# Fitting a nanobody to the helices and strand of molybdopterin-guanine dinucleotide biosynthesis protein A

A surface that mixes leucines, alanines and prolines with arginines and aspartates poses a chemical problem: nonpolar groups gain from leaving water, while charged groups pay for it. The site here was such a surface, spread over helices, a strand and nearby loops of molybdopterin-guanine dinucleotide biosynthesis protein A from Dermacoccaceae. All structures and binding effects described here were computed, and none was measured.

Target sequence: MMVEGDTELQGAAADDPYDAIVLAGGRGSRLGLVDKATLDVGDGPLLAGVLEAVAAARHVVVVGPPRDLPAHIHQVREEPVFGGPAAAVVTGLHALPTESGADGAAPWTIVLGCDLPLARQAVPLLLATRRGEGCVLADGEGHAQWVAGVYSTSALVAAAESLGDATDRPLRALLGRLSTRALAAPGRVGDDVDTWDQVSEWNDYFIDGEDADESSADDEPEERSANE

Starting nanobody (VHH): QVQLQESGGGLEQPGGSLRLSCATSGVTFRLLGMGWYRQAPGKQRELVATFYVGDYILYADFVEGRFTISRDNAKNTVYLQMNGLRPEDTAVYYCHAIFLDDERDVLLSYWGQGTQVTVSS

The predicted pose of the binder on its target:
């Protein structure tokens, strides 16, 4: 039927359309309340890198304070502001189209935080592994990174309806309702930025200078990332 | 069991070209991505270029259009065409493949032994 090369080229789930919700409203409390989305990490602001990673999305919604973004990106804010991450996801979901068709709701919705320096590597892996109600990356301790995940849009809508008022609810209260696969991320792909030490460390990771720190062996890409 | 066979490294002059290739054998899991990393002395291993399933290609920003990744679908082989070589491209280049173990929900990384690229000044 299909030749071996075709299977690798055309992983069926990778071709399905998706929508994207990007959460950019965090307070940055460990960074002195600066706007994380604007921090320069690597090539520029964190938010810009995440938006590049989802550039192929059918619809993109950014949830957070209003910013100077391209016109095709829809911007919304949860009410009340700072209502928590589940409220932010539900607000983004409600801003996406609900109709069928080529311009309507995509069958998959990616949810990303803006604090993922390697989002451009994470997104294709999430898309390639879509199954059932969704897929999330897990950190090195096996904890689900709910804002590094791809979810069945219909399951996400049903979870939001079942949850009801999402104000001050954690992401697990919403997204834990879905039966997702959790995949250990390779290397640093699922790692975020929360502190100024991490900002410095990530910039060293991207920039090869004479004074680059002597990173531990843990910074090497894994030869085998299985938890065997 | 999974083996990655690199070839094509060597010594080149600035502005020159090299073509790296990497073939995968012994595959039992689902291949999701395949590409190249490099490691210069005293530096961390860094991404150069990767194919992912679905025809998505990611290049590191330092590539600046000088390198092109391509593949031979019939042979599970990827190539890195390296043009406009600079002395800072001097490194060991490692083939890298990411597989999915669907039963365990794990992404598995496999590495080749590396091939040296040296660009003289």
């Amino acid at each position: 039927m299909m030749v071996e090369g075709d299977t690798e080229l055309q992983g069926a789930a990778a071709d399905d359309p998706y929508d994207a919700i990007v959460l950019a409203g965090g307070r940055g409390s460990r960074l002195g309340l600066v706007d994380k989305a604007t921090l320069d990490v690597g090539d520029g602001p964190l938010l810009a890198g995440v938006l590049e990673a989802v550039a192929a999305a059918r619809h993109v919604v950014v949830v957070g304070p209003p910013r100077d973004l391209p016109a095709h990106i829809h911007q919304v804010r949860e009410e009340p502001v700072f209502g928590g991450p589940a409220a932010a996801v539900v607000t983004g979901l409600h801003a996406l189209p609900t109709e069928s068709g080529a311009d309507g709701a995509a069958p998959w919705t990616i949810v990303l935080g803006c604090d993922l320096p390697l989002a451009r590597q994470a997104v294709p892996l999430l898309l390639a592994t879509r199954r059932g109600e969704g897929c999330v990356l897990a950190d090195g301790e096996g904890h689900a990174q709910w804002v590094a995940g791809v979810y069945s849009t219909s399951a996400l809508v049903a979870a939001a309806e079942s949850l009801g008022d999402a104000t001050d609810r954690p992401l697990r209260a919403l997204l834990g309702r879905l039966s997702t696969r959790a995949l250990a991320a390779p290397g640093r792909v699922g790692d975020d930025v929360d502190t100024w030490d991490q900002v410095s460390e990530w910039n060293d990771y991207f920039i090869d200078g004479e004074d680059a720190d002597e990173s531990s062996a843990d910074d090497e890409p894994e030869e085998r990332s299985a938890n065997e | 069991q999974v083996q990655l066979q690199e070839s094509g490294g060597g010594l080149e002059q600035p502005g020159g070209s090299l073509r790296l290739s990497c073939a995968t054998s012994g595959v039992t899991f689902r291949l999701l991505g395949m590409g190249w990393y490099r490691q210069a002395p005293g530096k961390q291993r860094e991404l150069v270029a990767t194919f992912y399933v679905g025809d998505y290609i990611l290049y590191a920003d330092f590539v600046e259009g000088r390198f092109t990744i391509s593949r031979d679908n019939a042979k599970n082989t990827v190539y890195l065409q390296m043009n406009g070589l600079r002395p800072e491209d001097t490194a060991v280049y490692y083939c890298h493949a990411i597989f999915l173990d669907d039963e365990r929900d794990v992404l598995l990384s496999y590495w080749g032994q590396g091939t040296q690229v040296t660009v003289s000044s």

Numbering runs sequentially along each chain and follows no antibody scheme. In the starting model, the binder's CDR2 lay against the target helix spanning R120 to T129, and CDR3 reached from that helix to the stretch from R181 to P186. A script chose the mutations, applying each set to the best design so far.

## CDR2 and CDR3 along the helix and strand

Round 1 made Y56G in CDR2, where the tyrosine had rested on target P124. Predicted affinity decreased sharply. The glycine held no steady contact and the binder shifted, suggesting that the ring's cover of the proline mattered, although glycine may also have loosened the loop.

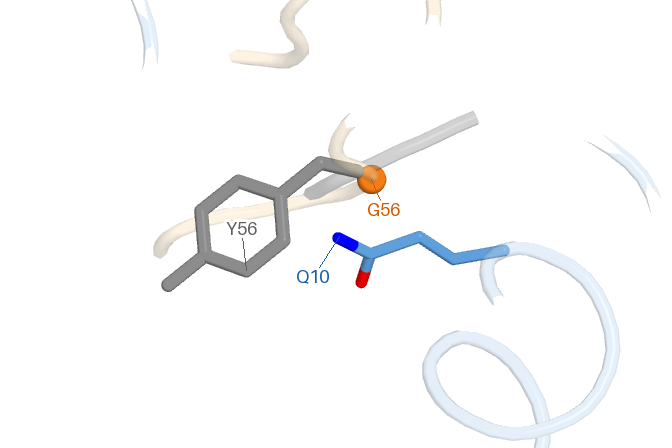
Y56G near target Q10, with the old side chain in gray, the new residue in orange and the target in blue. Each close-up shows one of several predicted models, with close polar atoms joined by dashes; a bond that most other predictions lack is treated as absent in the text.

Round 2 combined Y56I/L58Y/L100R/R104Q. Binder Y56 had touched target P124, L58 had met R120 and Q121, and L100 had met T129, while R104 had no regular partner. The result was a large decrease in predicted affinity. The binder could no longer be placed reliably, and the cost could not be assigned to any one mutation.

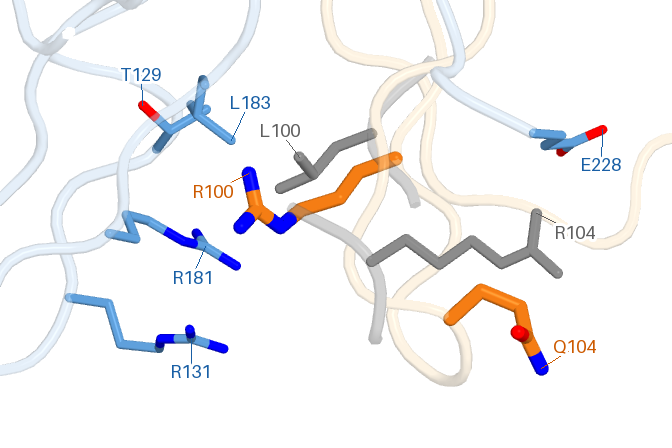
L100R and R104Q overlaid on the earlier pose, with target T129, R131, R181 and L183.

Round 3 tried L107M in CDR3, at a leucine that lay against target L183 and P186. Predicted affinity increased, and the mutation was carried forward. Methionine kept both contacts, reached target L125 and formed a backbone-to-backbone hydrogen bond with A184. As the pose adjusted, binder L32 met target T129 and binder V106 met A184, while binder R71 left target L9 and binder D105 lost its salt bridge to R131. The longer, unbranched side chain probably fitted between helix and strand in a way that let the backbones pair.

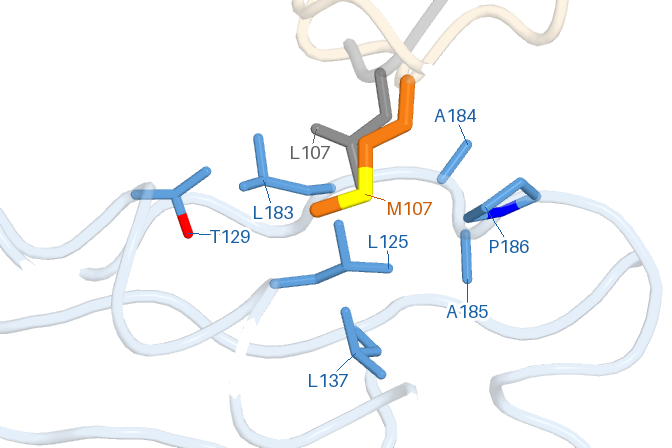
L107M among target L125, L137, L183, A184 and P186.

Round 4 introduced V27Y/D102H/D105N/V106F. Binder V27 had no stable contact, D102 formed salt bridges with target R131 and R181, D105 formed one with R181, and V106 leaned on A184. Against the L107M design, predicted affinity fell steeply. H102 still hydrogen-bonded to R181, N105 kept its hold on L183 and A184, and F106 stayed on A184, but the salt bridges were gone. Neutralizing both aspartates was a plausible cause, though neither was changed alone.

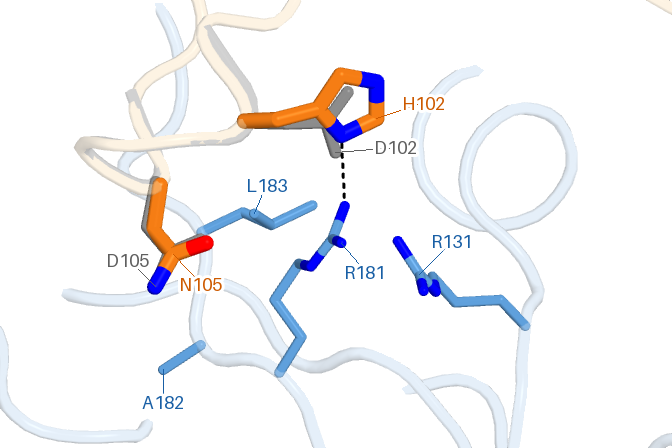
D102H and D105N beside target R131, R181, A182 and L183.

## CDR1 and the helix-facing side of CDR2

Round 5 placed L31W in CDR1, where the leucine had made no lasting contact. Predicted affinity dropped a long way. The tryptophan only grazed target D6 and the pose moved; the contacts did not explain so large a loss.

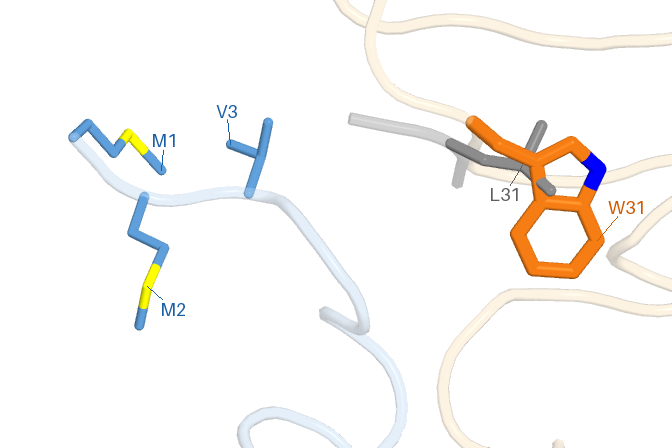
L31W with target M1, M2 and V3.

Round 6 made Y52E, replacing a CDR2 ring that covered target P124 and L125. A large decrease in predicted affinity followed, and no dependable pose emerged. Glutamate probably failed to replace the ring's packing while bringing a charge to a nonpolar patch.

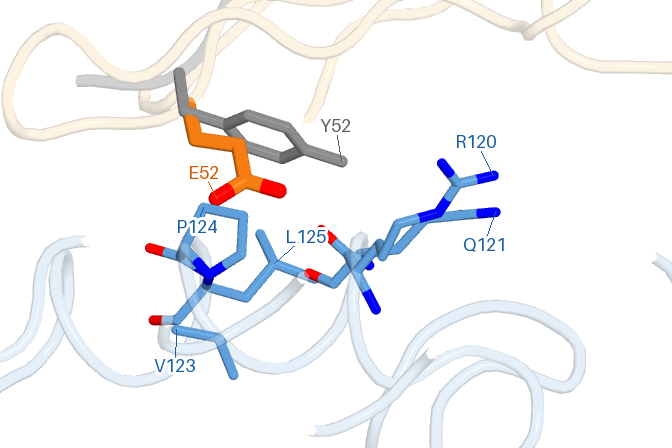
Y52E overlaid on the earlier pose, with target R120, Q121, P124 and L125.

Round 7 brought F29L/R30D/F99L/V106F. Binder F29 and F99 had no steady partners, R30 sat near the like-charged target R181, and V106 touched A184. Predicted affinity decreased greatly. The charge repulsion disappeared, but D30 gained no salt bridge; F106 remained on A184, and binder Y56 slid from target P124 to L127. V106F was shared with round 4, which made its bulk suspect without establishing it as the cause.

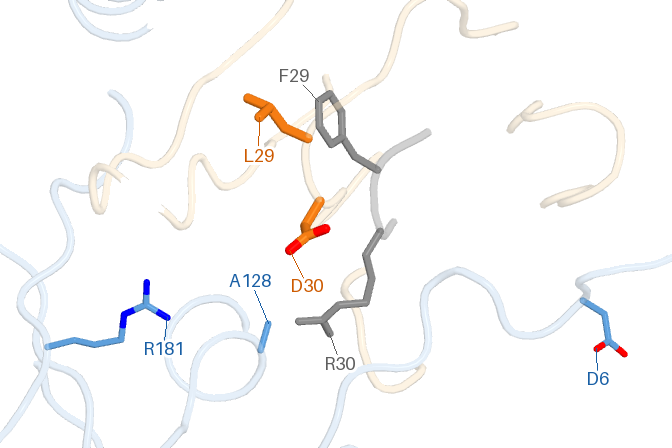
R30D and F29L with target D6, A128 and R181.

Round 8 tested L31I/Y52E/G54A/L100M. Binder Y52 had covered target P124 and L125, and L100 by then lay on L183, while L31 and G54 had no consistent contact. Predicted affinity was much lower, and the binding geometry was uncertain. Y52E had done as much on its own, so this round said little about the other three mutations.

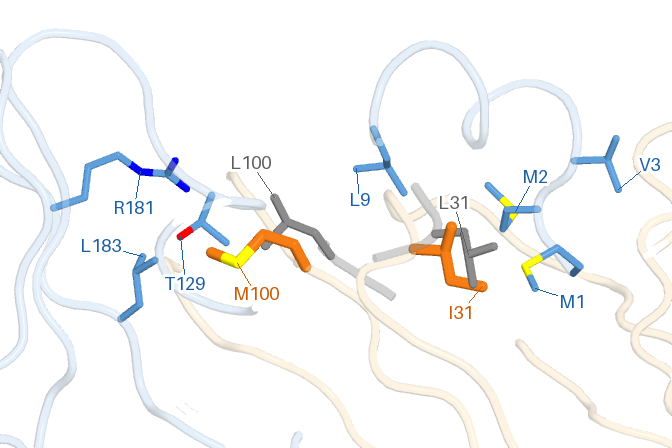
L100M and L31I with target M2, L9, T129, R181 and L183.

Round 9 made L58K, at a leucine that packed against target R120 and Q121. Predicted affinity decreased. The binder adopted a different pose in which the lysine just brushed R120. Leucine can lie along the hydrocarbon part of an arginine, whereas lysine probably packed less well and was repelled by the positive charge.

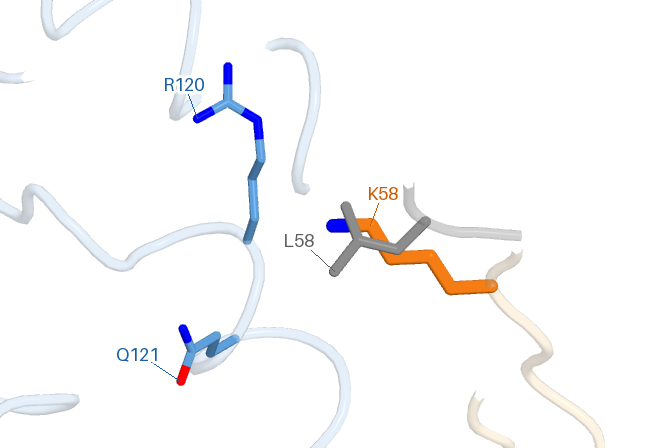
L58K next to target R120 and Q121.

Round 10 combined F29G/G54T/V106I/L108N. Of the four old residues, only V106 had a steady contact, with target A184. Predicted affinity rose, and all four mutations joined L107M in the best design so far. T54 now packed against target L127 and A128, I106 stayed on A184, and G29 and N108 held no regular contact. The shifted pose also brought binder framework residue Q44 onto target D208. Threonine may have filled a gap beside the helix, but no variant separated its effect from the others.

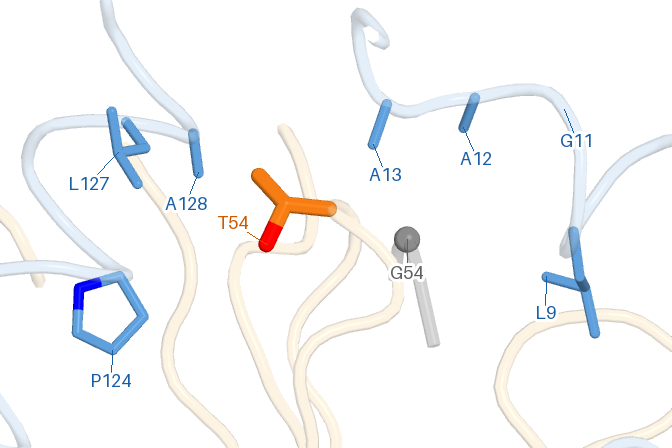
G54T with target L9, P124, L127 and A128.

Round 11 tried I57L, at a CDR2 position with no persistent target contact. Predicted affinity stayed about the same, and the mutation was not kept. Leucine found no partner either, consistent with a position outside the contact surface. In the framework, binder K43 gained a contact with target G209 as Q44 lost its contact with D208.

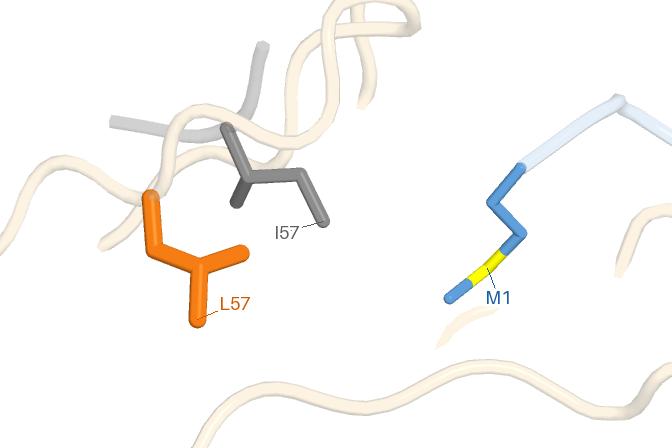
I57L with target M1.

## CDR3 at the strand and the neighbouring CDR2 contacts

Round 12 made I98K in CDR3, where isoleucine spanned target L125 and P186. Predicted affinity decreased heavily, leaving no trustworthy pose. The likely reason was that lysine would put an unpaired charge between two nonpolar side chains.

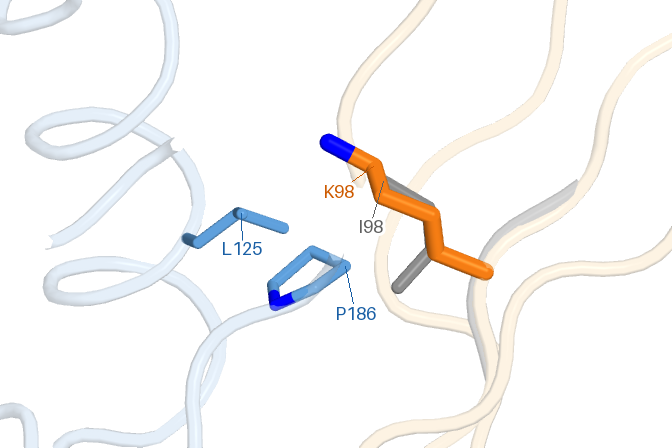
I98K overlaid on the earlier pose, with target L125 and P186.

Round 13 introduced I106P, at a residue resting on target A184. There was a steep fall in predicted affinity, and the complex could not be modelled with confidence. The flanking binder residues, D105 and M107, had both made backbone hydrogen bonds with A184. Proline restricts backbone angles, so it may have distorted that pairing.

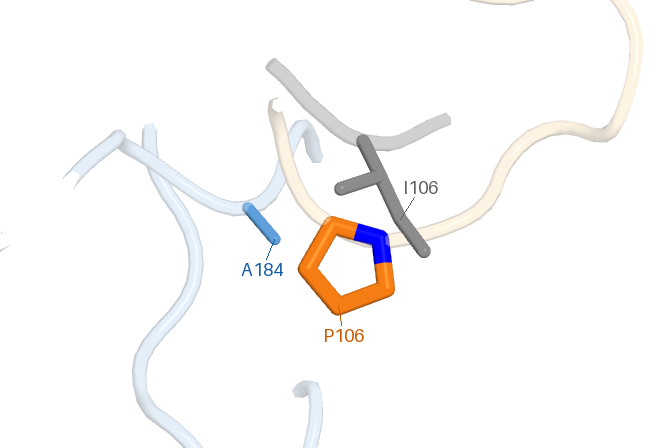
I106P overlaid on the earlier pose, with target A184.

Round 14 tested D55A in CDR2, where the aspartate lightly touched target L9, Q10 and A13. Predicted affinity was essentially unchanged, and D55 was retained. Alanine gave up those glancing contacts, which suggested that they contributed little.

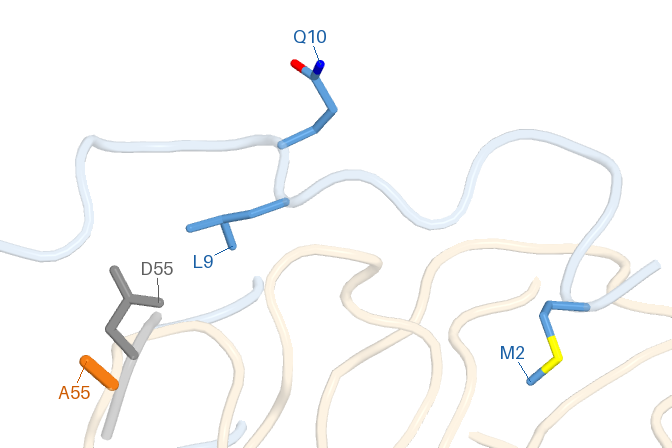
D55A near target M2, L9 and Q10.

Round 15 applied Y56F/L58I/D105S/M107Q. Binder Y56 had touched target P124 and L58 had touched R120. Binder D105 had engaged R181, L183 and A184, while M107 had lain among L125, L137, L183, A185 and P186 and bonded to the A184 backbone. Predicted affinity decreased by a wide margin, with no reliable placement of the binder. A polar amide in the methionine's nonpolar surroundings and the removal of a salt-bridging aspartate were both plausible causes, though neither was isolated.

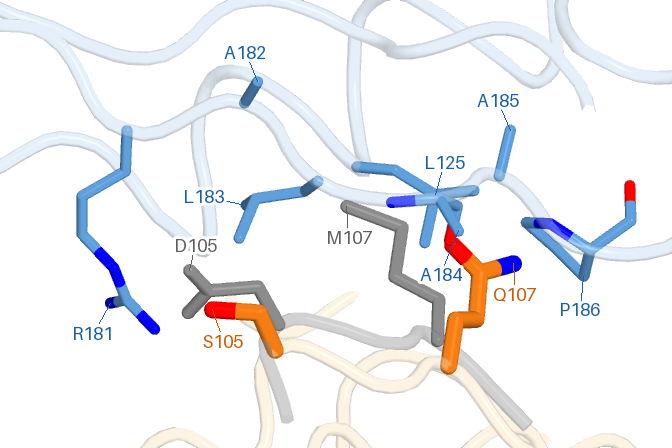
M107Q and D105S overlaid on the earlier pose, with target L125, R181, L183, A184 and P186.

Round 16 made Y52E in the round 10 design, where the tyrosine still covered target P124 and L125. Predicted affinity again decreased sharply, and the pose was unresolved. The mutations gained since round 6 apparently could not compensate for exchanging this ring for a charge.

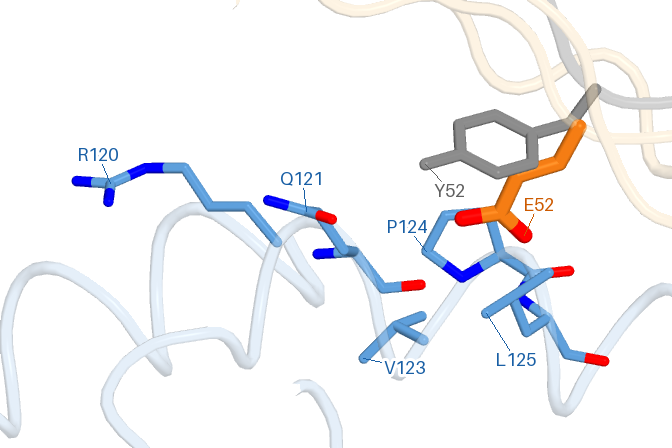
Y52E superimposed on the earlier pose, with target Q121, V123, P124 and L125.

## The whole interface

The best design overall came from round 10 and carried F29G/G54T/V106I/L107M/L108N. Its predicted affinity was far higher than that of the starting nanobody, and its interface was modelled with confidence.

Final sequence: QVQLQESGGGLEQPGGSLRLSCATSGVTGRLLGMGWYRQAPGKQRELVATFYVTDYILYADFVEGRFTISRDNAKNTVYLQMNGLRPEDTAVYYCHAIFLDDERDIMNSYWGQGTQVTVSS

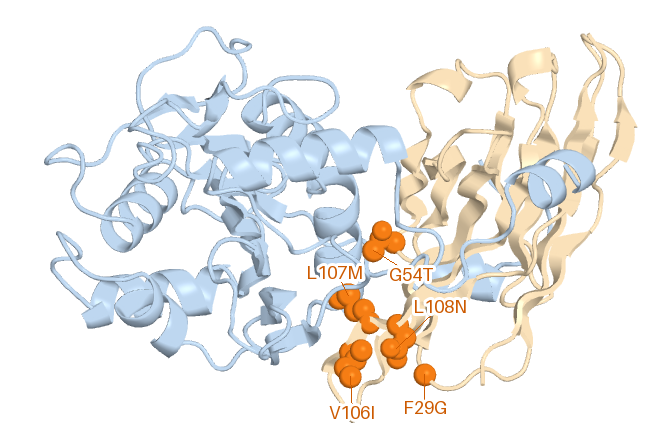
The final complex, with the target in pale blue, the binder in pale orange and side chains that differ from the start as orange spheres.

The predictions favored nonpolar cover for the target helix: binder Y52 over target P124 and L125, Y56 on P124, and L58 along R120. A small side chain such as threonine at binder position 54 suited target L127 and A128, although it was tested only alongside other mutations. In CDR3 they favored a hydrophobic residue at 98, a flexible methionine at 107 reaching between helix and strand, and valine or isoleucine at 106 within a backbone able to pair with target A184. Keeping binder D102 and D105 opposite target R181 also appeared favorable, on the evidence of combined mutations.

Binder positions 55 and 57 tolerated the changes tried. The predictions argued against glutamate at 52, lysine at 58 or 98, glycine at 56, tryptophan at 31 and proline at 106. Overall, they favored an uncharged, closely packed centre, with the binder's acidic groups placed where a target arginine could pair with them.